Client: How does a minibinder grip a helical surface where greasy leucines and isoleucines lie among charged side chains? My target is phosphoglycerate kinase from Donghicola, possibly just one domain of it.

Target: MGLDMHAMITKEPLAGEADCNPVEVEDLYSWRRHHGLHAWMKELYFMKGGTDRMFNGATVVLNAQDLDVLHIIIKASPLLETAGLYFDIPDETEILGDLEFVTLARKALADGYSVLYTSSW

Starting binder: NKEERKEPMELFDDIIEEFIEVREKLRKKAERAEEKGEEEDEEEEEIREKQRELFKAFKEFIKGFVMGMKSGNYERIRELYKKFLEFLLKILQ

Folding the sequences together gives this model.
């Protein structure tokens, strides 16, 4: 009963931005039970045409614009008084980890990879 | 004009720093007003109203900035940046 979250990279051409299943993937980053980030990814998934209503095991692609938006939300959410990306008051390590992911993902895009997110629960 | 254009994320980082500074200045003003007056007066309430206005404007700014980034409307982003910066400078006065 745990939310396991993974970012992966691939050089395989992708046909779209949702429900892609590349075979040759490498791990980029992982989280455990980051429910706010998962909710954000789920919304992105459906906006990009994802068809798995549970968003369990399905994938969504993050492009450079998505990473910029995520960067904004990571920095803004702690300054907002209501829940956003972080449902509880986040500690510094959670924020730093999310920014580290954005940095790594941006580098992967610059190196010609696609970046995907998936989860299991 | 390329040499004067900042990228949207640089504008964002800059304005976040400015917002944090303004928020802290208002917080300190509120503390000083509270410490001085045993009788809460119009000054303390005015500052607290500015704090509420600041948060409201910040929420609207973030929402607009995100929408602009999603649509690639960088002209709109620059407009939002300028208006919010003017608001931040004015609210301390």
């Amino acid at each position: 009963m745990g939310l396991d979250m993974h970012a992966m990279i691939t050089k395989e051409p992708l046909a779209g931005e949702a429900d892609c299943n590349p075979v040759e993937v490498e791990d980029l980053y992982s989280w455990r039970r980051h429910h706010g980030l998962h909710a954000w990814m789920k919304e992105l998934y459906f906006m990009k045409g994802g068809t798995d209503r549970m968003f369990n095991g399905a994938t969504v692609v993050l492009n450079a614009q998505d990473l910029d938006v995520l960067h904004i939300i990571i920095k803004a959410s702690p300054l907002l008084e209501t829940a956003g990306l972080y449902f509880d008051i986040p500690d510094e390590t959670e924020i730093l980890g999310d920014l580290e992911f954005v940095t790594l993902a941006r580098k992967a895009l610059a190196d010609g990879y696609s970046v995907l997110y998936t989860s299991s629960w | 004009n390329k040499e004067e254009r900042k990228e949207p994320m640089e504008l964002f980082d800059d304005i976040i720093e400015e917002f944090i500074e303004v928020r802290e200045k208002l917080r300190k003003k509120a503390e000083r007003a509270e410490e001085k007056g045993e009788e809460e007066d119009e000054e303390e309430e005015e500052i607290r109203e500015k704090q509420r206005e600041l948060f409201k404007a910040f929420k609207e700014f973030i929402k607009g900035f995100v929408m602009g980034m999603k649509s690639g409307n960088y002209e709109r982003i620059r407009e939002l940046y300028k208006k919010f910066l003017e608001f931040l400078l004015k609210i301390l006065q």

Consultant: It has to cover the nonpolar patches without stranding the charges. Here the binder's first two helices lie against a stretch running roughly from the target's Gln65 to Glu81. Nothing is assayed, so every structure and every effect on binding is a model's prediction. Each trial is compared with the best design so far, the parent.

Client: The binder's Lys59, in helix 2, grazes the target's Leu80. What's the binding verdict on Lys59→Met?

Consultant: Strongly unfavorable: much weaker predicted binding. The variant has no reliable docked position. Methionine might seem a natural neighbor for leucine, and the parent's slim contact doesn't explain the loss.

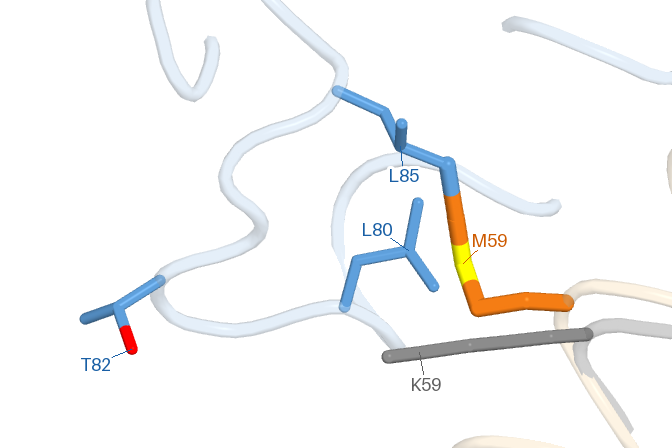
Lys59→Met near Leu80, Thr82 and Leu85, with the old side chain gray, the new one orange and target residues blue. In every panel, a dashed line is a polar contact in that particular model; the text follows the consensus of the predictions, so the two can differ.

Client: Glu10 in helix 1 has no steady partner, and Val66 in helix 2 brushes the target's Val69 and Ile72. What's the likely effect of Glu10→Arg + Val66→Ile?

Consultant: Likely a gain in binding, so this becomes the parent. Ile66 packs against Ile72, and although Arg10 stays unengaged, the binder's Arg5 gains a salt bridge to the target's Asp68. An extra carbon may fill the interface better, or the charge reversal may help indirectly. The two can't be separated.

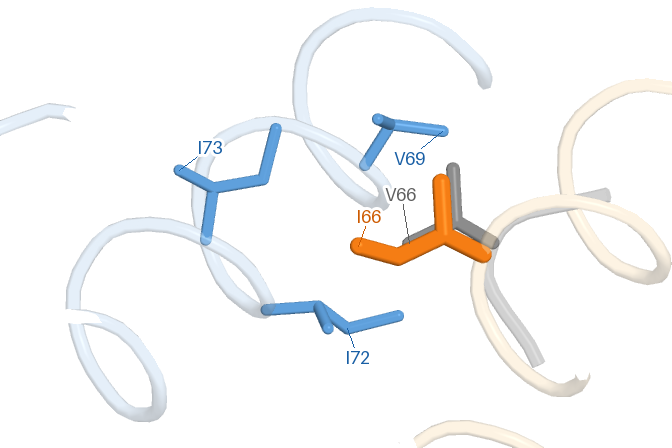
Val66→Ile beside the target's Val69, Ile72 and Ile73.

Client: Arg23 in helix 1 just reaches the target's Leu79. Is Arg23→Met better, worse or the same as the parent?

Consultant: Worse, by prediction. Met23 holds no steady contact. The binder also loses Asp13's salt bridge to the target's Lys75, Phe55's packing on Leu80 and Met69's on Ile72. Such scattered losses suggest a shift in how it sits.

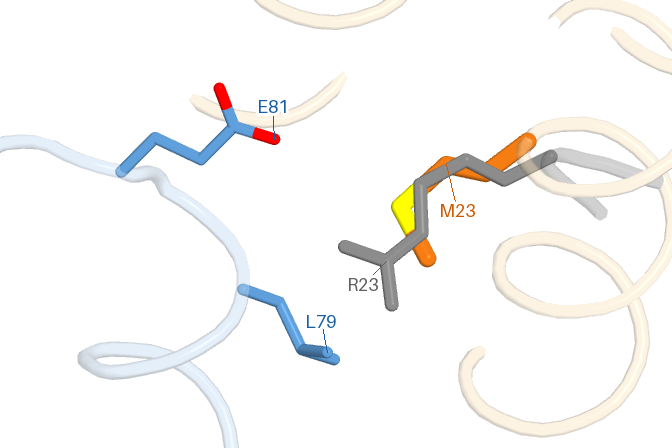
Arg23→Met with the target's Leu79 and Glu81.

Client: Ile20 rests on the target's Leu79. Lys70 packs on its Val69 and makes a backbone hydrogen bond to its Gln65. What happens to binding with Ile20→Trp + Lys70→Arg?

Consultant: It likely goes down. Trp20 only skims Leu79, while Arg70 trades the old contacts for a salt bridge to the target's Glu43 and packing on Met47. The binder's Asp13 bridge and Met69's contact with Ile72 also vanish. Apparently the new ion pair can't pay for the losses, though either mutation could be responsible.

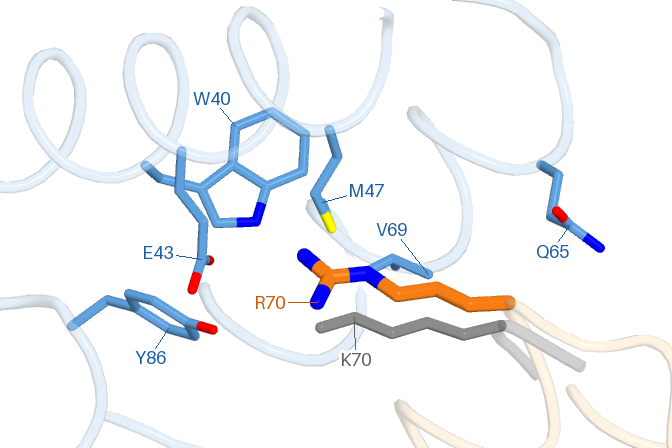
Lys70→Arg amid the target's Trp40, Glu43, Met47, Gln65, Val69 and Tyr86.

Client: In the parent carrying Arg10 and Ile66, Lys59 still grazes the target's Leu80. What's the verdict on Lys59→Met here?

Consultant: Strongly unfavorable: binding is predicted to be much weaker, again with no dependable placement. The same result in two backgrounds suggests that lysine's charge or polarity matters in a way the contacts don't reveal.

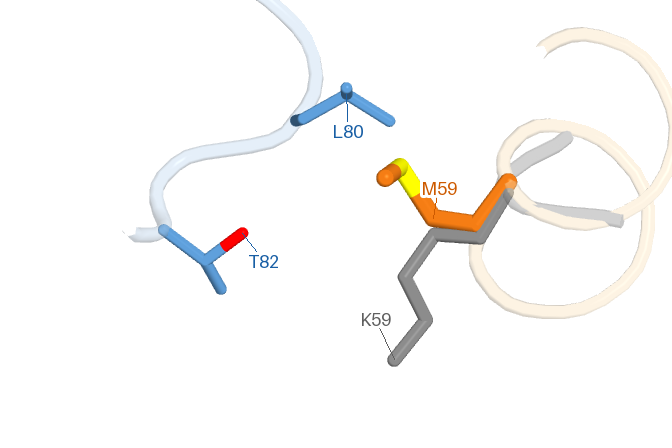
Lys59→Met near the target's Leu80 and Thr82, with the variant laid onto the parent's pose.

Client: The binder's Met69 packs on the target's Asp68 and Ile72, and Lys70 on its Val69. Both make backbone hydrogen bonds to Gln65. What's the likely effect of Met69→Leu + Lys70→Met?

Consultant: Likely no real change, so the parent stays. Leu69 keeps only the Asp68 contact, while Met70 retains its hydrogen bond and packs on Gln65. A backbone bond needs no particular side chain, which may help this end of helix 2 tolerate the pair.

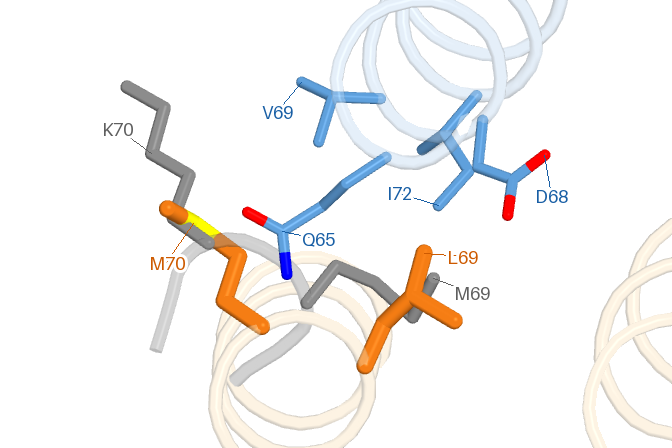
Met69→Leu + Lys70→Met facing the target's Gln65, Asp68, Val69 and Ile72.

Client: Phe58 in helix 2 covers the target's Leu79 and Leu80. Is Phe58→Leu better, worse or the same?

Consultant: It's predicted to be worse. Leu58 keeps Leu79 but lets go of Leu80. Both side chains are hydrophobic, so the difference is probably reach: the broad ring spans two leucines where the smaller group covers one.

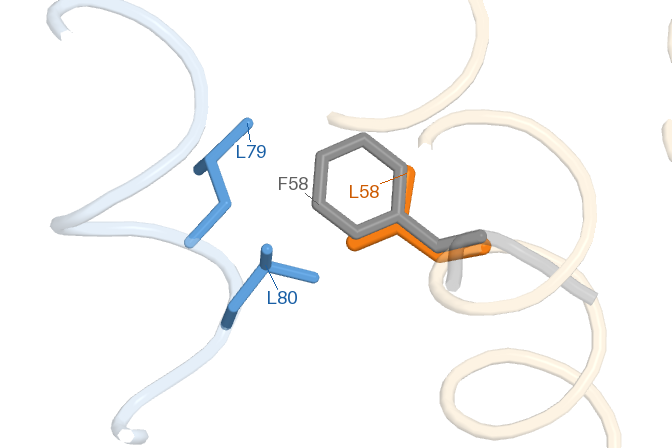
Phe58→Leu opposite the target's Leu79 and Leu80.

Client: Phe19 leans on the target's Leu79, and Glu46 in helix 2 has no lasting contact. What happens with Phe19→Thr + Glu46→Arg?

Consultant: Binding likely stays put, and the parent is kept. Thr19 still meets Leu79, and Arg46 finds no partner. The binder's Phe12, Ile16 and Arg23 gain packing on the target's His71, Lys75 and Leu79 respectively, perhaps offsetting the loss of the Asp13 bridge and Met69's contact with Ile72.

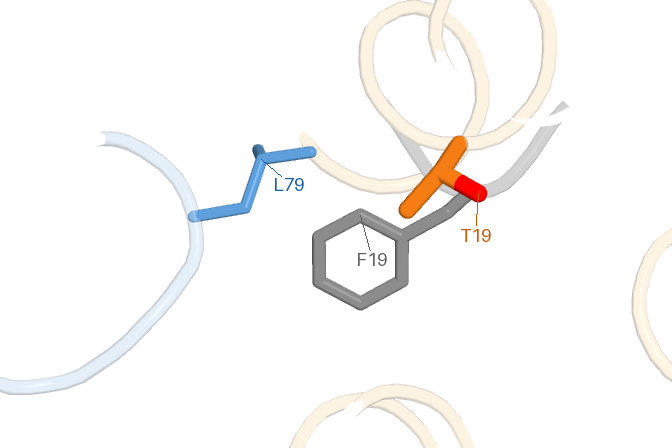
Phe19→Thr next to the target's Leu79.

Client: Ile16 packs on the target's Leu79, which Arg23 touches lightly. What's the verdict on Ile16→Val + Arg23→Phe?

Consultant: Strongly unfavorable: much weaker modelled binding. The shorter Val16 hardly reaches Leu79, and Phe23 settles on the target's Thr82. Thinner cover over Leu79 is a plausible cause, but so is removing the arginine.

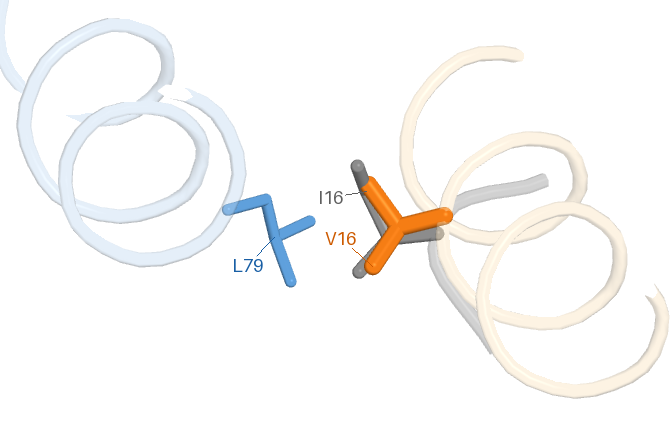
Ile16→Val next to the target's Leu79.

Client: Ile77, in helix 3, makes no steady contact with the target. What's the likely effect of Ile77→Ala?

Consultant: Likely a gain in binding, and this is the new parent, with Arg10 and Ile66 retained. Ala77 doesn't engage the target either, so contacts offer no explanation. Alanine favors helices and might help the binder's own fold, but that is conjecture.

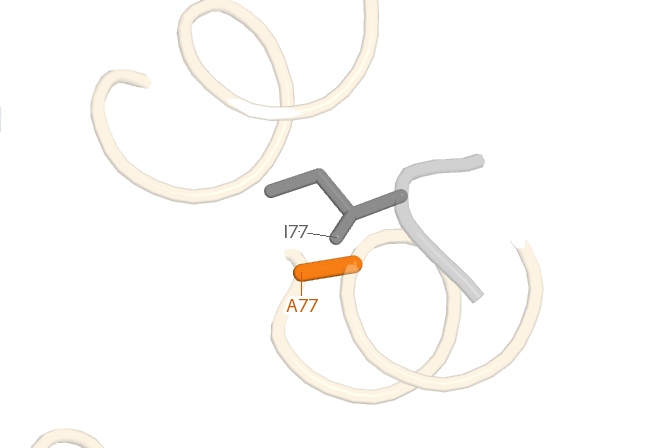
Ile77→Ala, with no target residue close enough to draw.

Client: Ile20 still packs on the target's Leu79, with Arg23 at its fringe. Is Ile20→Trp + Arg23→Phe better, worse or the same?

Consultant: Far worse, in the prediction. Trp20 does pack on Leu79, but Phe23 has no stable partner. The rings may be awkwardly bulky here. Each has also appeared in another losing pair, and neither is tested alone.

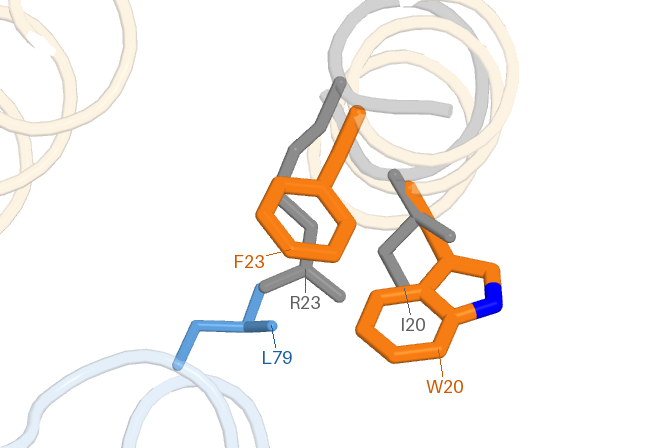
Ile20→Trp + Arg23→Phe near the target's Leu79.

Client: Arg5 in helix 1 packs on the target's Ala64 and pairs with its Asp68, close to the like charge of its Arg106. What happens with Arg5→Tyr?

Consultant: Binding likely drops sharply. Tyr5 packs on Ala64 and Asp68 but cannot form a salt bridge. The binder's Asp13 loses a hydrogen bond to the target's His71 and Met69 comes off Asp68, although Ile16 picks up Leu79. The ion pair seems worth more than any relief from repulsion by Arg106.

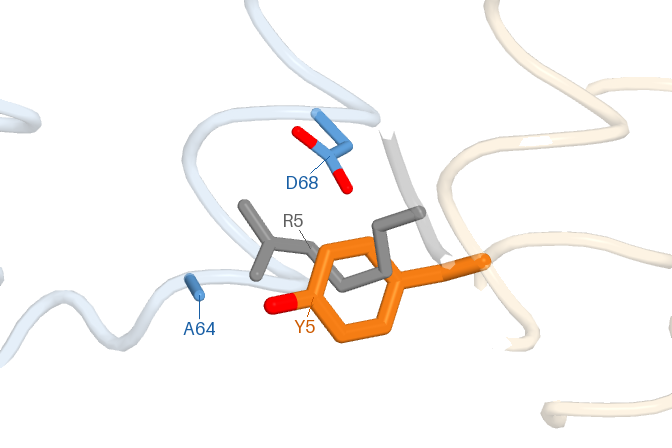
Arg5→Tyr beside the target's Ala64 and Asp68.

Client: Arg5 has those same neighbors, and Met9 lies across the target's Asp68, His71 and Ile72. What's the verdict on Arg5→Asn + Met9→Asn?

Consultant: Strongly unfavorable: much weaker binding is expected. Asn5 is disengaged. Asn9 packs on Asp68 and His71 and hydrogen bonds to Asp68's backbone and to Arg106, but it leaves Ile72. The binder's Ile16 again meets Leu79. Hydrogen bonds that water could equally supply probably don't replace a salt bridge and nonpolar packing.

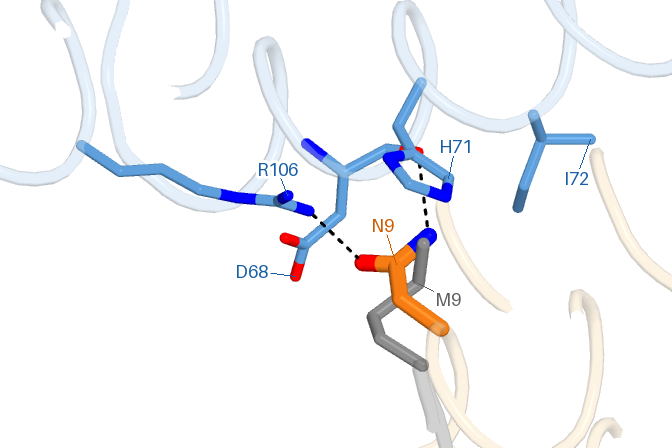
Met9→Asn among the target's Asp68, His71, Ile72 and Arg106.

Client: Phe12 in helix 1 packs on the target's Ile72 and Lys75. What's the likely effect of Phe12→Leu?

Consultant: Likely a large loss in binding. Leu12 holds Ile72 alone, and the binder's Ile16 taking up Lys75 doesn't rescue it. Lysine's stalk is hydrocarbon, and a flat ring can probably cover it and the isoleucine together as leucine cannot.

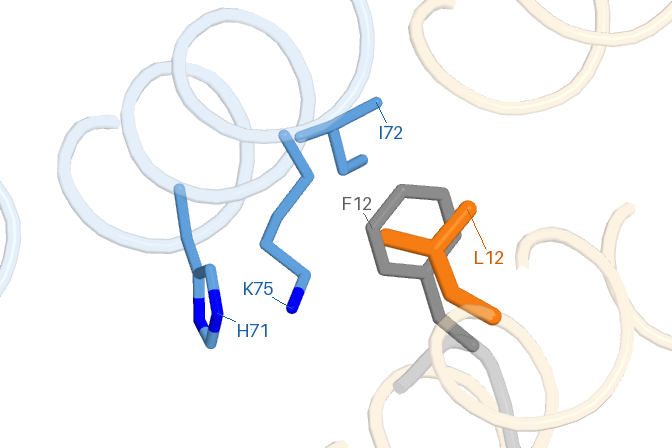
Phe12→Leu facing the target's His71, Ile72 and Lys75.

Client: With Phe12 on the target's Ile72 and Lys75, and Ile20 on its Leu79, is Phe12→Val + Ile20→Ala better, worse or the same?

Consultant: Far worse, as modelled. Val12 keeps only Ile72, and Ala20 falls short of the target. The binder's Ile66 gains Ile73, but Phe55 slips off Leu80 and Met69 off Ile72. Shrinking position 12 could account for this, so alanine's share is unknown.

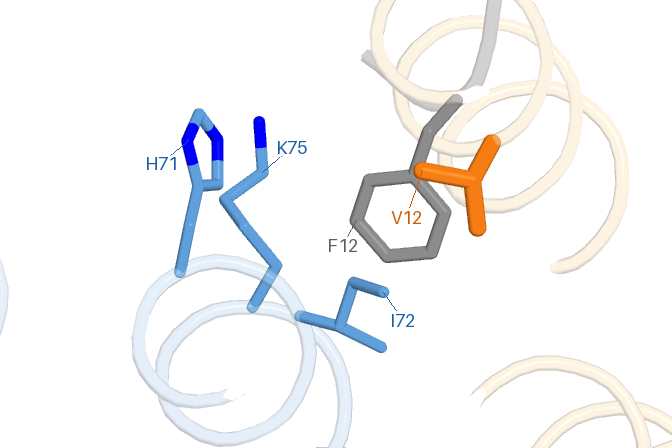
Phe12→Val facing the target's His71, Ile72 and Lys75.

Client: Arg5 contacts the target's Ala64 and Asp68, and Met9 its Asp68, His71 and Ile72. What happens with Arg5→Gln + Met9→Phe?

Consultant: Binding likely falls a long way. Gln5 finds no steady partner, and Phe9 packs on Asp68, His71 and Arg106 while missing Ile72. Added packing from the binder's Asp13 on His71 and Ile16 on Leu79 doesn't compensate. The missing salt bridge is common to all three Arg5 replacements, so phenylalanine can't be singled out.

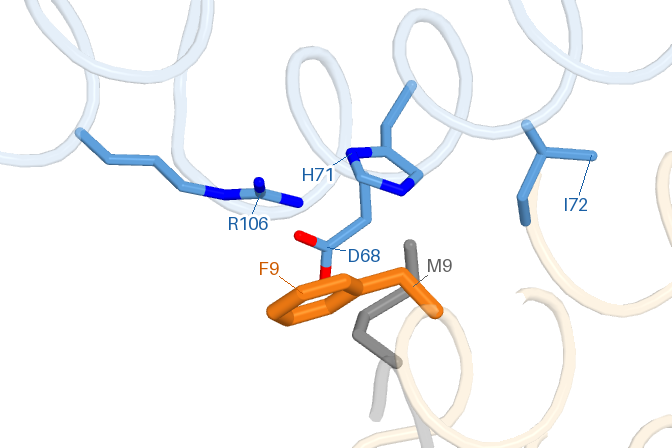
Met9→Phe among the target's Asp68, His71, Ile72 and Arg106.

Client: Asp13 hydrogen bonds to the target's His71 and pairs with its Lys75, while Phe58 spans its Leu79 and Leu80. What's the verdict on Asp13→Leu + Phe58→Glu?

Consultant: Strongly unfavorable: predicted binding is much weaker, with no trustworthy arrangement of the complex. The pair puts a greasy group opposite polar partners and a charge opposite leucines. Either mismatch could be enough.

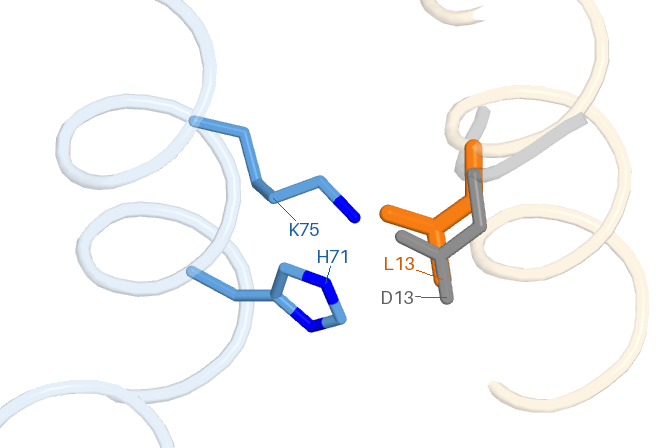
Asp13→Leu near the target's His71 and Lys75, with the variant laid onto the parent's pose.

Client: Phe55 in helix 2 packs on the target's Leu80. What's the likely effect of Phe55→Ser?

Consultant: Likely no real change, so the parent stands. Ser55 merely brushes the target's Glu81, and the binder's Ile16 gains packing on Leu79. This ring seems dispensable, perhaps because Phe58 already covers Leu80.

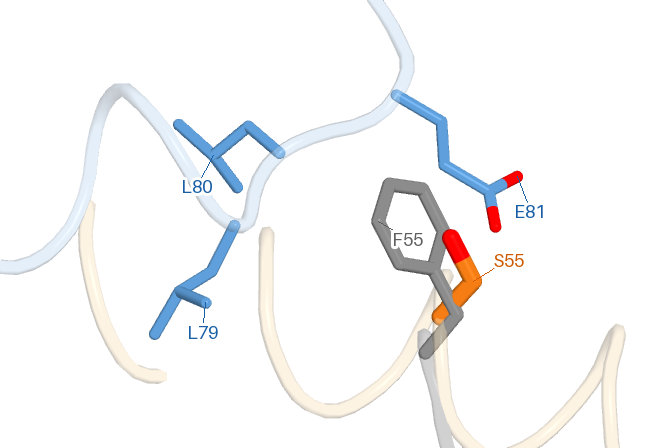
Phe55→Ser beside the target's Leu79, Leu80 and Glu81.

Client: Which design comes out best overall?

Consultant: The one carrying Glu10→Arg + Val66→Ile + Ile77→Ala. It is predicted to bind far better than the start, with a confidently modelled interface.

Final binder: NKEERKEPMRLFDDIIEEFIEVREKLRKKAERAEEKGEEEDEEEEEIREKQRELFKAFKEFIKGFIMGMKSGNYERARELYKKFLEFLLKILQ

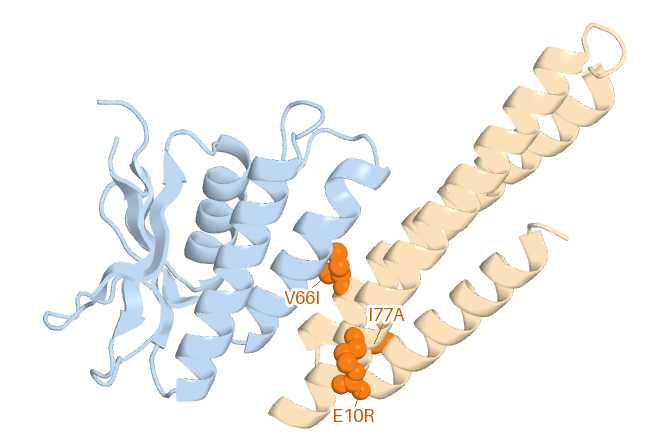
The whole final complex, target pale blue and binder pale orange, with side chains that differ from the start as orange spheres.

Client: What does this target want from a binder?

Consultant: The predictions favor a hydrophobic core flanked by matched charges. The clearest cases are Phe12 across the target's Ile72 and Lys75, Phe58 across its Leu79 and Leu80, and a positive Arg5 facing its Asp68. The binder's Met9, Ile62, Phe65, Ile66 and Met69 surround Ile72, Ile20 covers Leu79, and Asp13 meets His71 and Lys75. These look worth keeping, though none is tested alone. Positions 19, 55, 69 and 70 tolerate some change, and the small alanine is preferred to isoleucine at 77.

The predictions argue against shrinking the rings at 12 and 58, neutralizing position 5, or making Arg23 or Lys59 hydrophobic just because a target leucine lies nearby.